Student: The target is thioredoxin from Hyphomicrobiales: MTEADTAAADTAARVRAIACPACHRVTPVPAGTDARALSCPACGGPLFTGKPMTLTAESFTAHTSESDLPLVIDFWADWCGPCKTMAPVFEALAAEFEPHVRFAKVDTDKERELADYFRISSIPTLSFIANRNEVARVAGAMFAGDLRRWLYDALSRADEAK

The starting antibody Fv, numbered sequentially along each chain, is: VH: QVQLVQSGAEVKKPGASVKVSCKASGYTFTKYRINWMRQAPGQGLEWMGWIRAYSGYTTYADKFQGRVTFTLDTSISTAYMELSRLRSDDTAVYYCARALSPILLNLDYWGQGTLVTVSS VL: DVVMTQSPLSLPVTLGQPASISCRSSQSLVFNPGNILLHWYLQKPGQSPQLLIYLASRRASGVPDRFSGSGSGTDFTLKISRVEAEDVGVYYCMQSFNRPYTFGQGTKLEIK

Co-folded model of the target and the binder:
Amino acid sequence: MTEADTAAADTAARVRAIACPACHRVTPVPAGTDARALSCPACGGPLFTGKPMTLTAESFTAHTSESDLPLVIDFWADWCGPCKTMAPVFEALAAEFEPHVRFAKVDTDKERELADYFRISSIPTLSFIANRNEVARVAGAMFAGDLRRWLYDALSRADEAK
Amino acid sequence: QVQLVQSGAEVKKPGASVKVSCKASGYTFTKYRINWMRQAPGQGLEWMGWIRAYSGYTTYADKFQGRVTFTLDTSISTAYMELSRLRSDDTAVYYCARALSPILLNLDYWGQGTLVTVSS
Amino acid sequence: DVVMTQSPLSLPVTLGQPASISCRSSQSLVFNPGNILLHWYLQKPGQSPQLLIYLASRRASGVPDRFSGSGSGTDFTLKISRVEAEDVGVYYCMQSFNRPYTFGQGTKLEIK
Repeated sequence: MTEADTAAADTAARVRAIACPACHRVTPVPAGTDARALSCPACGGPLFTGKPMTLTAESFTAHTSESDLPLVIDFWADWCGPCKTMAPVFEALAAEFEPHVRFAKVDTDKERELADYFRISSIPTLSFIANRNEVARVAGAMFAGDLRRWLYDALSRADEAK
Repeated sequence: QVQLVQSGAEVKKPGASVKVSCKASGYTFTKYRINWMRQAPGQGLEWMGWIRAYSGYTTYADKFQGRVTFTLDTSISTAYMELSRLRSDDTAVYYCARALSPILLNLDYWGQGTLVTVSS
Repeated sequence: DVVMTQSPLSLPVTLGQPASISCRSSQSLVFNPGNILLHWYLQKPGQSPQLLIYLASRRASGVPDRFSGSGSGTDFTLKISRVEAEDVGVYYCMQSFNRPYTFGQGTKLEIK
């Protein structure tokens, strides 16, 4: 057994559950596969678009308890000026962190059950979820540098909690 | 009023299959997940998996993967559980239950149960 | 798998007296503060289970206020302030934090 055969077999034997950002079907993805290039086998859309997805009560568990992918959520509303200021920063970081982190947005006016479940008292609020729980939360808009540091810290905490 | 009505008791031989139905009424069937549990005589409860009624997407507990299949007929608001290659230790009461909400994953209404007896 | 351990497994109680049932999980069930994915069910003799408490402390619709749930992290308690005859049955805790979702062994409550 060559080193290449051992590495290939080890890679193919390990899978991660990844939820589709469009249809929310959960797909096993072999370790070592470039997930950015993959399409959802159920709907044909890309598994990673480089942009935040819209998260709803209906799709929530697909991207949390049923997915192995860390998730960061931006809770926002149309009337929230600071939310709008942060939106392009959040979008740029989605492109930077995929496929390692799923970026999602929740419209708190449309998704009252989710807002209540997270007990959102101010917006914008970011929540980082990994290993089926909320690992970090922060309120208030951030510049790109601070938000990037916050995301790396949250990832580090998620890895240590494993 | 929410109601889940299951099919009647079944007696099967080892190696056979059984298909249990769960007909829902009193709510929008496609809005809630249907979970399946079983309870062997004198034993506790065991979760088998769920099906999302709006899409038909299924999740099975690893123990049952490859032997259990969940399906739907949304036109009659009915969920089905089929368990194949039955063994005597599959003798149990099988329950369907709906989840309270897509977020909470708690089981607010249960069917009456279906006894499946597997004996040689 | 998350292991759910109940104590006691058998609970004889005098009518009108309080009862307390413990449930321990092998890992934390906390999604965030205020959302603890632990639920309680009662299975009365000859019946299917019925939901009593969800999210550790919230009473399901129609459940009398003599039932209460508490706890955090890995340790949870169901309390009945005054046991009535209709409370007889087997009590199960259940976690919905990680698949497979698992139940405790059950606590059989009886009137002595």

Tutor: Every structure and binding outcome here is a computational prediction, not a measurement.

Student: Following VH p.Arg52Ser, how does the binder compare with the starting template?

Tutor: It is predicted to bind far better, and becomes the template. VH Arg52, in CDR-H2, gives up a salt bridge with target Glu66, and serine makes no lasting contact. However, VH Lys31 gains a salt bridge with target Glu58, and VH Tyr54 settles against target His24. Removing the long arginine may let its neighbours fit better.

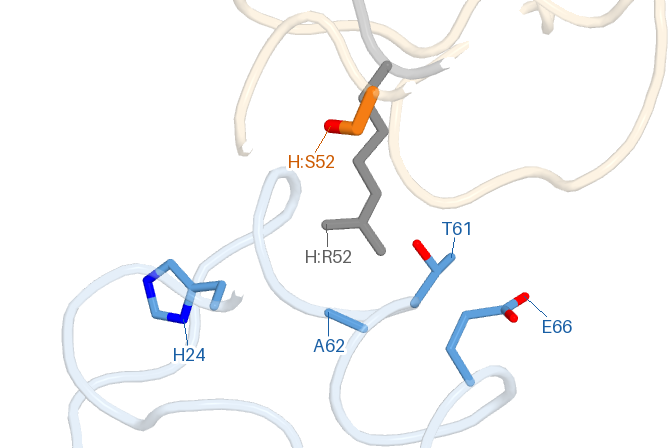
VH p.Arg52Ser near target His24, Thr61 and Glu66, with the old side chain gray, the new one orange and target residues blue. The close-ups each come from a single predicted structure, whose polar contacts are dashed; the text counts only contacts that most of the models share.

Student: What does VH p.Tyr57Phe + VH p.Pro102Gln do to complex formation?

Tutor: Complex formation is predicted to be strongly disfavoured. Without the hydroxyl, VH Phe57 in CDR-H2 still touches target Arg25 but not Val26. VH Gln102, in CDR-H3, adds contact with target Ala57, while VH Lys31 loses its salt bridge. Replacing proline may loosen the loop, though either mutation could be responsible.

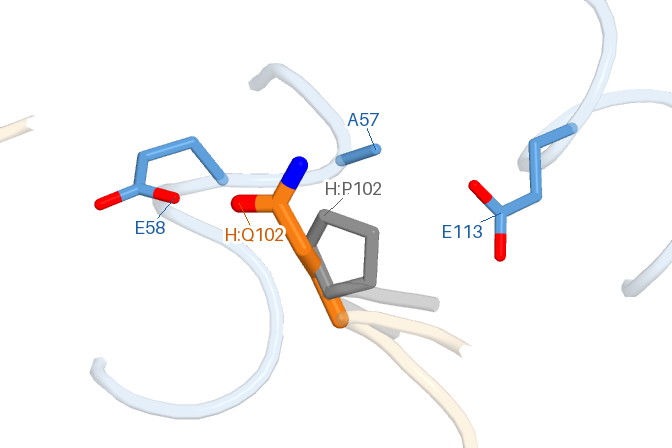
VH p.Pro102Gln beside target Ala57, Glu58 and Glu113.

Student: Will the target be bound less tightly after VH p.Arg33Tyr + VH p.Tyr54Arg + VL p.Gly34Val?

Tutor: Yes, less tightly in the prediction. VH position 33, in CDR-H1, trades a hydrogen bond to target Thr61 and a salt bridge with Glu66 for a hydrogen bond to Glu58. VH Arg54 also pairs with that glutamate, losing the tyrosine's contacts with target His24 and Ser59. VL Val34 meets target Arg119, and the binder shifts. Gathering around one glutamate apparently fails to repay the losses.

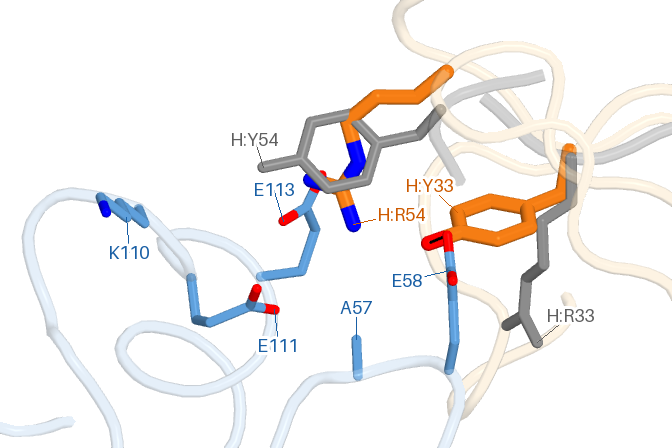
VH p.Tyr54Arg + VH p.Arg33Tyr near target Ala57, Glu58 and Glu113, with the old binder overlaid on the new pose.

Student: Does VH p.Pro102His + VL p.Phe31Thr + VL p.Asn98Glu tend to improve or spoil binding?

Tutor: It is predicted to spoil it badly. The variant has no reliable placement, so its contacts are unknown. In the template, VL Phe31 in CDR-L1 nestles against target Tyr117, Phe118 and Ile129, VL Asn98 hydrogen-bonds to target Arg132, and VH Pro102 touches target Glu58. Losing the aromatic ring is one plausible cause.

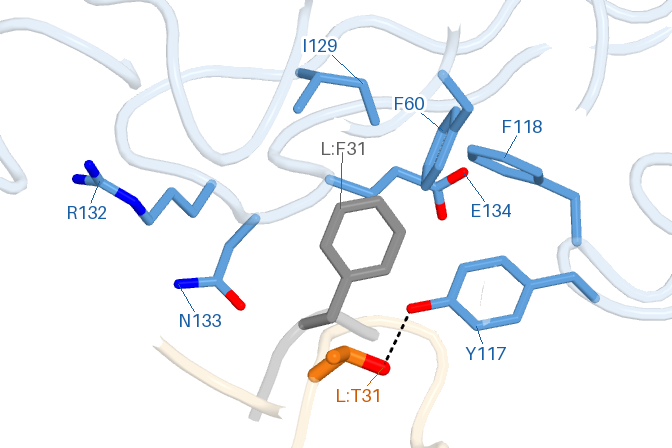
VL p.Phe31Thr with target Tyr117, Phe118 and Ile129.

Student: Is it true that VH p.Ile103Leu + VL p.Pro33Lys + VL p.Leu37Glu leaves binding unaffected?

Tutor: No, predicted binding drops sharply. VH Leu103, in CDR-H3, keeps target Phe60, Glu113, Leu114 and Tyr117 but misses Ala57. In CDR-L1, VL Glu37 gains a hydrogen bond to target Tyr117, and VL Lys33 only grazes target Arg119, as proline does. Altered branching, or new charges beside an aromatic ring and an arginine, could each be costly.

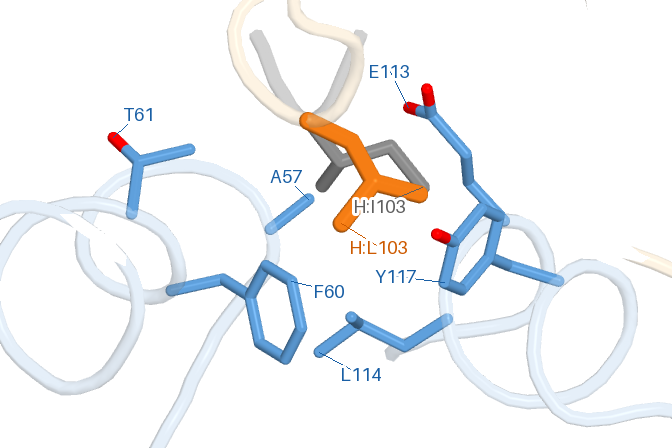
VH p.Ile103Leu among target Ala57, Phe60, Leu114 and Tyr117.

Student: Following VH p.Ile103Val, how does the variant compare with the template?

Tutor: It is predicted to bind far worse. Valine touches the same target residues as isoleucine, while VH Tyr54 loses contact with target Ser59. The smaller side chain may fill this largely hydrophobic patch less well, but the contacts do not explain so large a drop.

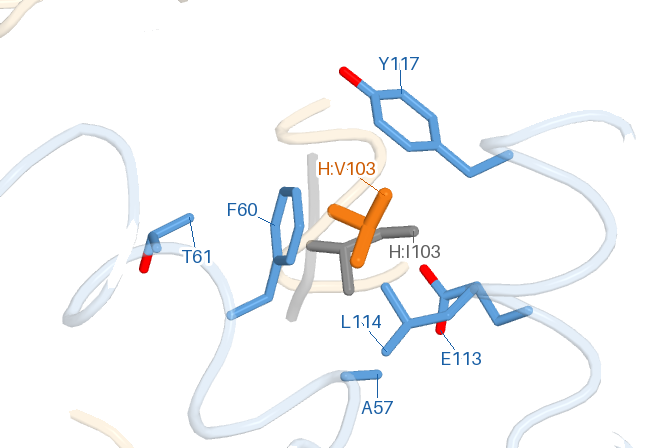
VH p.Ile103Val among target Ala57, Phe60, Leu114 and Tyr117.

Student: What is the forecast for complex formation with VH p.Tyr57Asp + VL p.Pro33Lys?

Tutor: It is predicted to be heavily disfavoured. VH Asp57 forms a salt bridge with target Arg25 but loses Val26, and VL Lys33 again just brushes target Arg119. The new charge pair may not cover the cost of lost packing and of shedding water, though the lysine could share the blame.

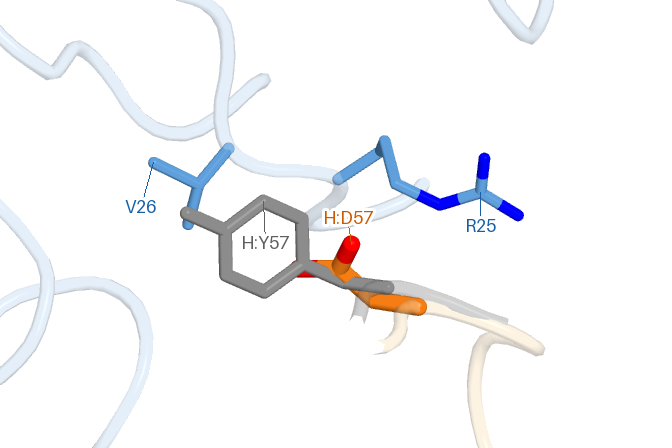
VH p.Tyr57Asp beside target Arg25 and Val26.

Student: Is the target held less tightly after VH p.Tyr54Lys + VL p.Phe31Thr + VL p.Arg99His?

Tutor: Yes, much less tightly, as modelled. VH Lys54 loses the tyrosine's hold on target His24, Glu58 and Ser59. VL Thr31 loses both the ring's hydrophobic packing and the backbone hydrogen bond to target Glu134. VL His99, in CDR-L3, still touches target Glu66 but without the salt bridge. The binder also moves, and the damage may be cumulative.

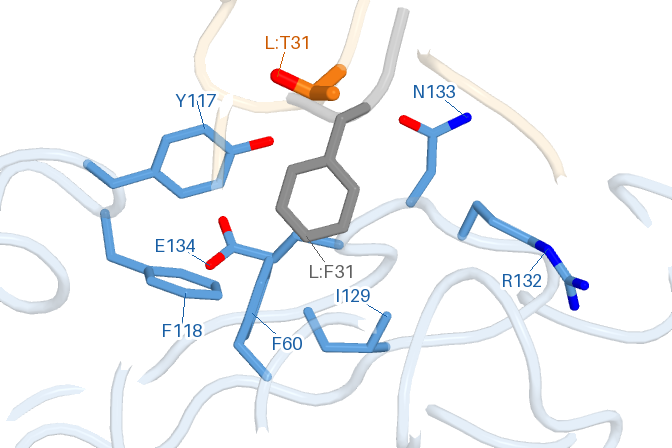
VL p.Phe31Thr with target Tyr117, Phe118, Asn133 and Glu134.

Student: Does VH p.Ser101Tyr + VL p.Asn32Tyr + VL p.Pro33Trp improve binding or spoil it?

Tutor: It is expected to spoil it severely. In the template, VH Ser101 hydrogen-bonds to target Glu113, VL Asn32 rests on target Glu134, and VL Pro33 skims target Arg119. No trustworthy arrangement emerges for the variant, so crowding by the bulky rings is only a guess.

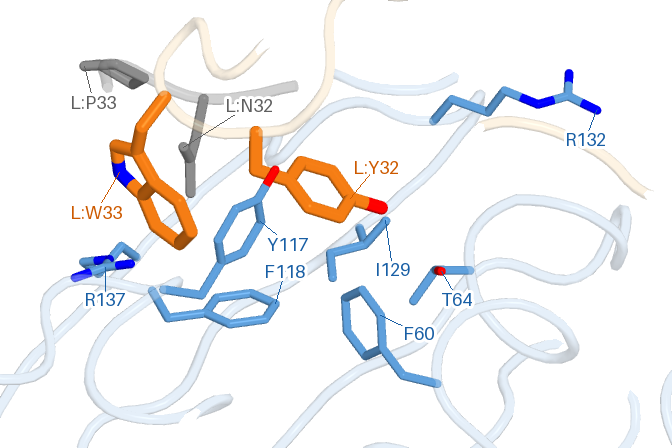
VL p.Asn32Tyr + VL p.Pro33Trp near target Tyr117, Phe118 and Arg137.

Student: Would VH p.Leu104Val leave binding unaffected?

Tutor: No, predicted binding drops. Both side chains at this CDR-H3 position touch target Tyr117. Elsewhere, new hydrogen bonds reach target Glu58, but VH Lys31 loses its salt bridge there and VH Trp50 leaves target Glu66. The shorter valine may alter how VH sits.

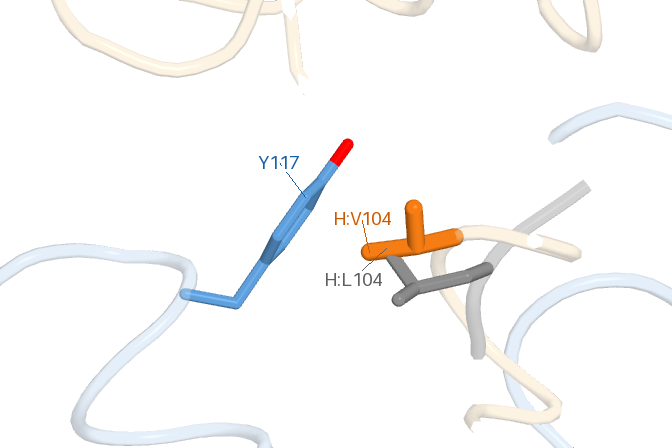
VH p.Leu104Val beside target Tyr117.

Student: Following VH p.Arg33Lys + VH p.Tyr57Asn, how does binding compare with the template's?

Tutor: It is predicted to be better, and both mutations join the template. VH Lys33 preserves the hydrogen bond to target Thr61 and the salt bridge with Glu66. VH Asn57 stays against target Arg25 and Val26, adding hydrogen bonds to Glu66 and the backbone of His24 and Val26. An amide both donates and accepts hydrogen bonds, which plausibly suits this strand, although the lysine may also contribute.

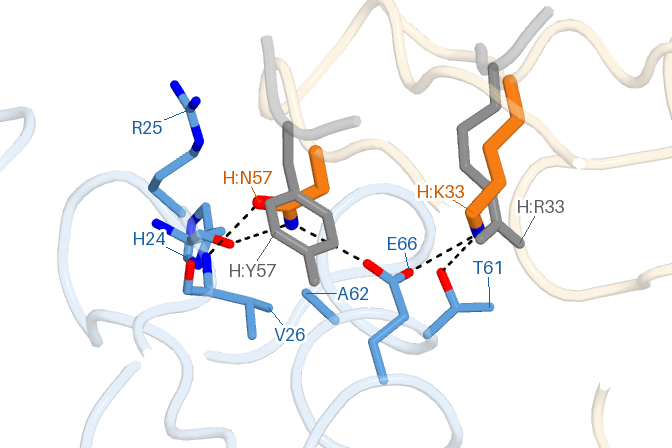
VH p.Tyr57Asn + VH p.Arg33Lys with target His24, Val26, Thr61 and Glu66.

Student: How does complex formation respond to VH p.Asn57Trp?

Tutor: It is predicted to be strongly disfavoured. Tryptophan lies against target Val26, Pro28 and Glu66, but all the asparagine's hydrogen bonds vanish, and VH Ser55 parts from target His24. This lone mutation suggests that a compact polar fit matters more here than bulk.

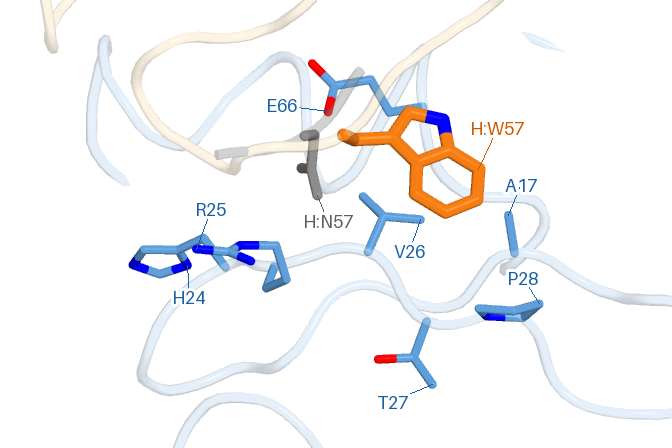
VH p.Asn57Trp near target His24, Val26, Pro28 and Glu66.

Student: Will the target be bound less tightly after VH p.Ile103Val + VL p.Asn98Gln + VL p.Pro100Lys?

Tutor: No, more tightly by prediction, and all three enter the template. VH Val103 keeps the isoleucine's partners, VL Gln98 retains the hydrogen bond to target Arg132, and VL position 100 still makes no persistent contact. Nearby, VH Leu105 reaches target Thr61, while VL Arg99 gains a salt bridge with target Asp68 and a hydrogen bond to the Glu66 backbone. Since valine alone fares badly in an earlier template, a reshaped CDR-L3 or the intervening VH mutations may make the difference.

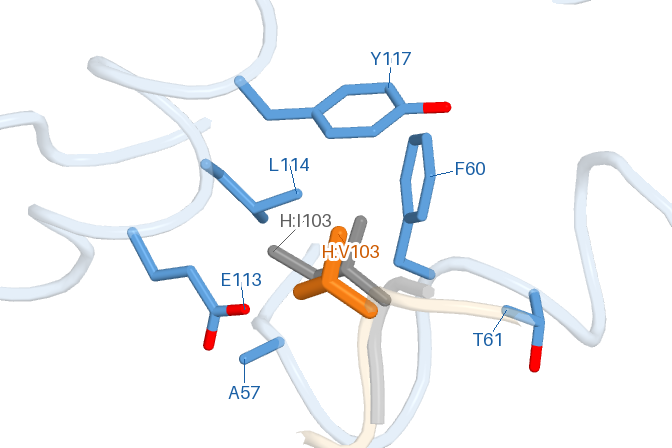
VH p.Ile103Val with target Phe60, Thr61, Leu114 and Tyr117.

Student: Does VH p.Val103Leu tend to help or harm binding?

Tutor: It seems to do neither in the prediction, so valine stays. Both residues contact target Ala57, Phe60, Glu113, Leu114 and Tyr117, suggesting that in this template the patch accepts either aliphatic shape.

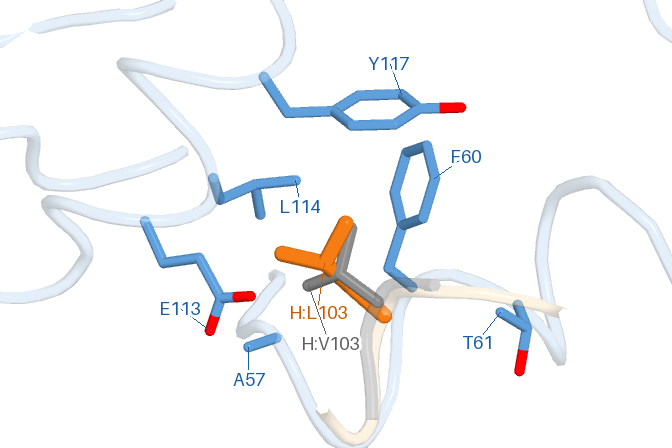
VH p.Val103Leu among target Ala57, Phe60, Leu114 and Tyr117.

Student: Is it true that VL p.Phe97Tyr leaves binding unaffected?

Tutor: Yes, predicted binding is essentially unaffected, and phenylalanine stays. This CDR-L3 ring still lies on target Arg132, and tyrosine adds hydrogen bonds to target Asn133 and the Asn131 backbone. However, VL Val30 loses its backbone hydrogen bond to target Asn133, so the changes may cancel.

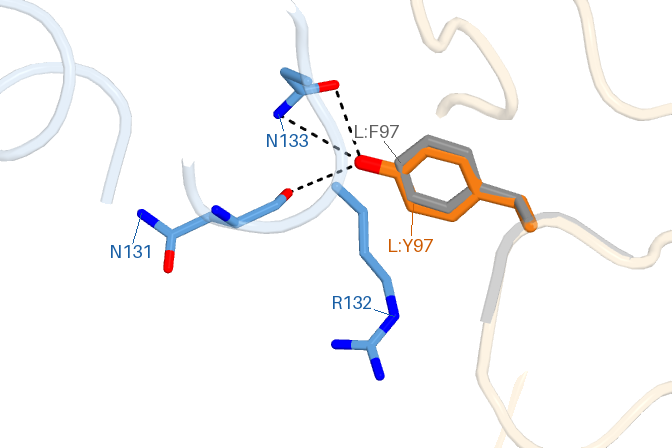
VL p.Phe97Tyr beside target Asn131, Arg132 and Asn133.

Student: Which design comes out best overall?

Tutor: The one carrying VH p.Arg33Lys + VH p.Arg52Ser + VH p.Tyr57Asn + VH p.Ile103Val + VL p.Asn98Gln + VL p.Pro100Lys. It has a confidently modelled interface and is predicted to bind far better than the start: VH: QVQLVQSGAEVKKPGASVKVSCKASGYTFTKYKINWMRQAPGQGLEWMGWISAYSGNTTYADKFQGRVTFTLDTSISTAYMELSRLRSDDTAVYYCARALSPVLLNLDYWGQGTLVTVSS VL: DVVMTQSPLSLPVTLGQPASISCRSSQSLVFNPGNILLHWYLQKPGQSPQLLIYLASRRASGVPDRFSGSGSGTDFTLKISRVEAEDVGVYYCMQSFQRKYTFGQGTKLEIK

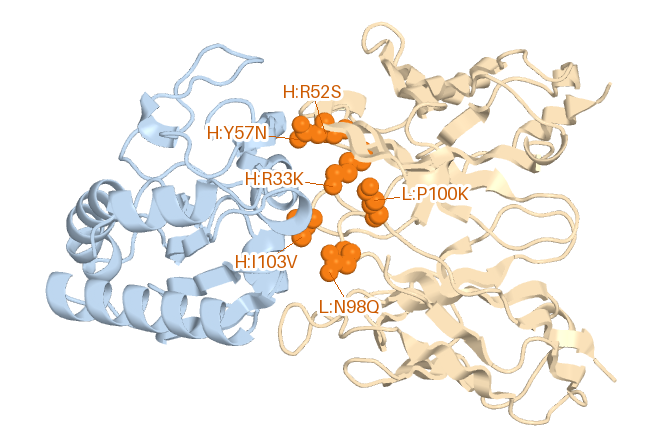
The whole final complex, with the target pale blue, the binder pale orange and side chains that differ from the start as orange spheres.

Student: What does this target want from a binder?

Tutor: The predictions favour a hydrophobic centre around target Tyr117: an aromatic ring at VL 31, leucine at VH 104, and an aliphatic residue at VH 103 whose preferred shape depends on its surroundings. In CDR-H2, they favour a small serine at VH 52, tyrosine at VH 54, and asparagine at VH 57 to hydrogen-bond with the target backbone.

Around these, the favoured design sets positive VH Lys31, VH Lys33 and VL Arg99 against target Glu58, Glu66 and Asp68, respectively, while polar VH Ser101 and VL Gln98 reach target Glu113 and Arg132.

Single mutations argue against arginine at VH 52, tryptophan at VH 57 and valine at VH 104. Combined mutations argue, less directly, against shrinking VL Phe31 or adding charge or bulk to CDR-L1. An extra salt bridge or hydrogen bond does not assure better predicted binding, so weigh it against what its neighbours lose.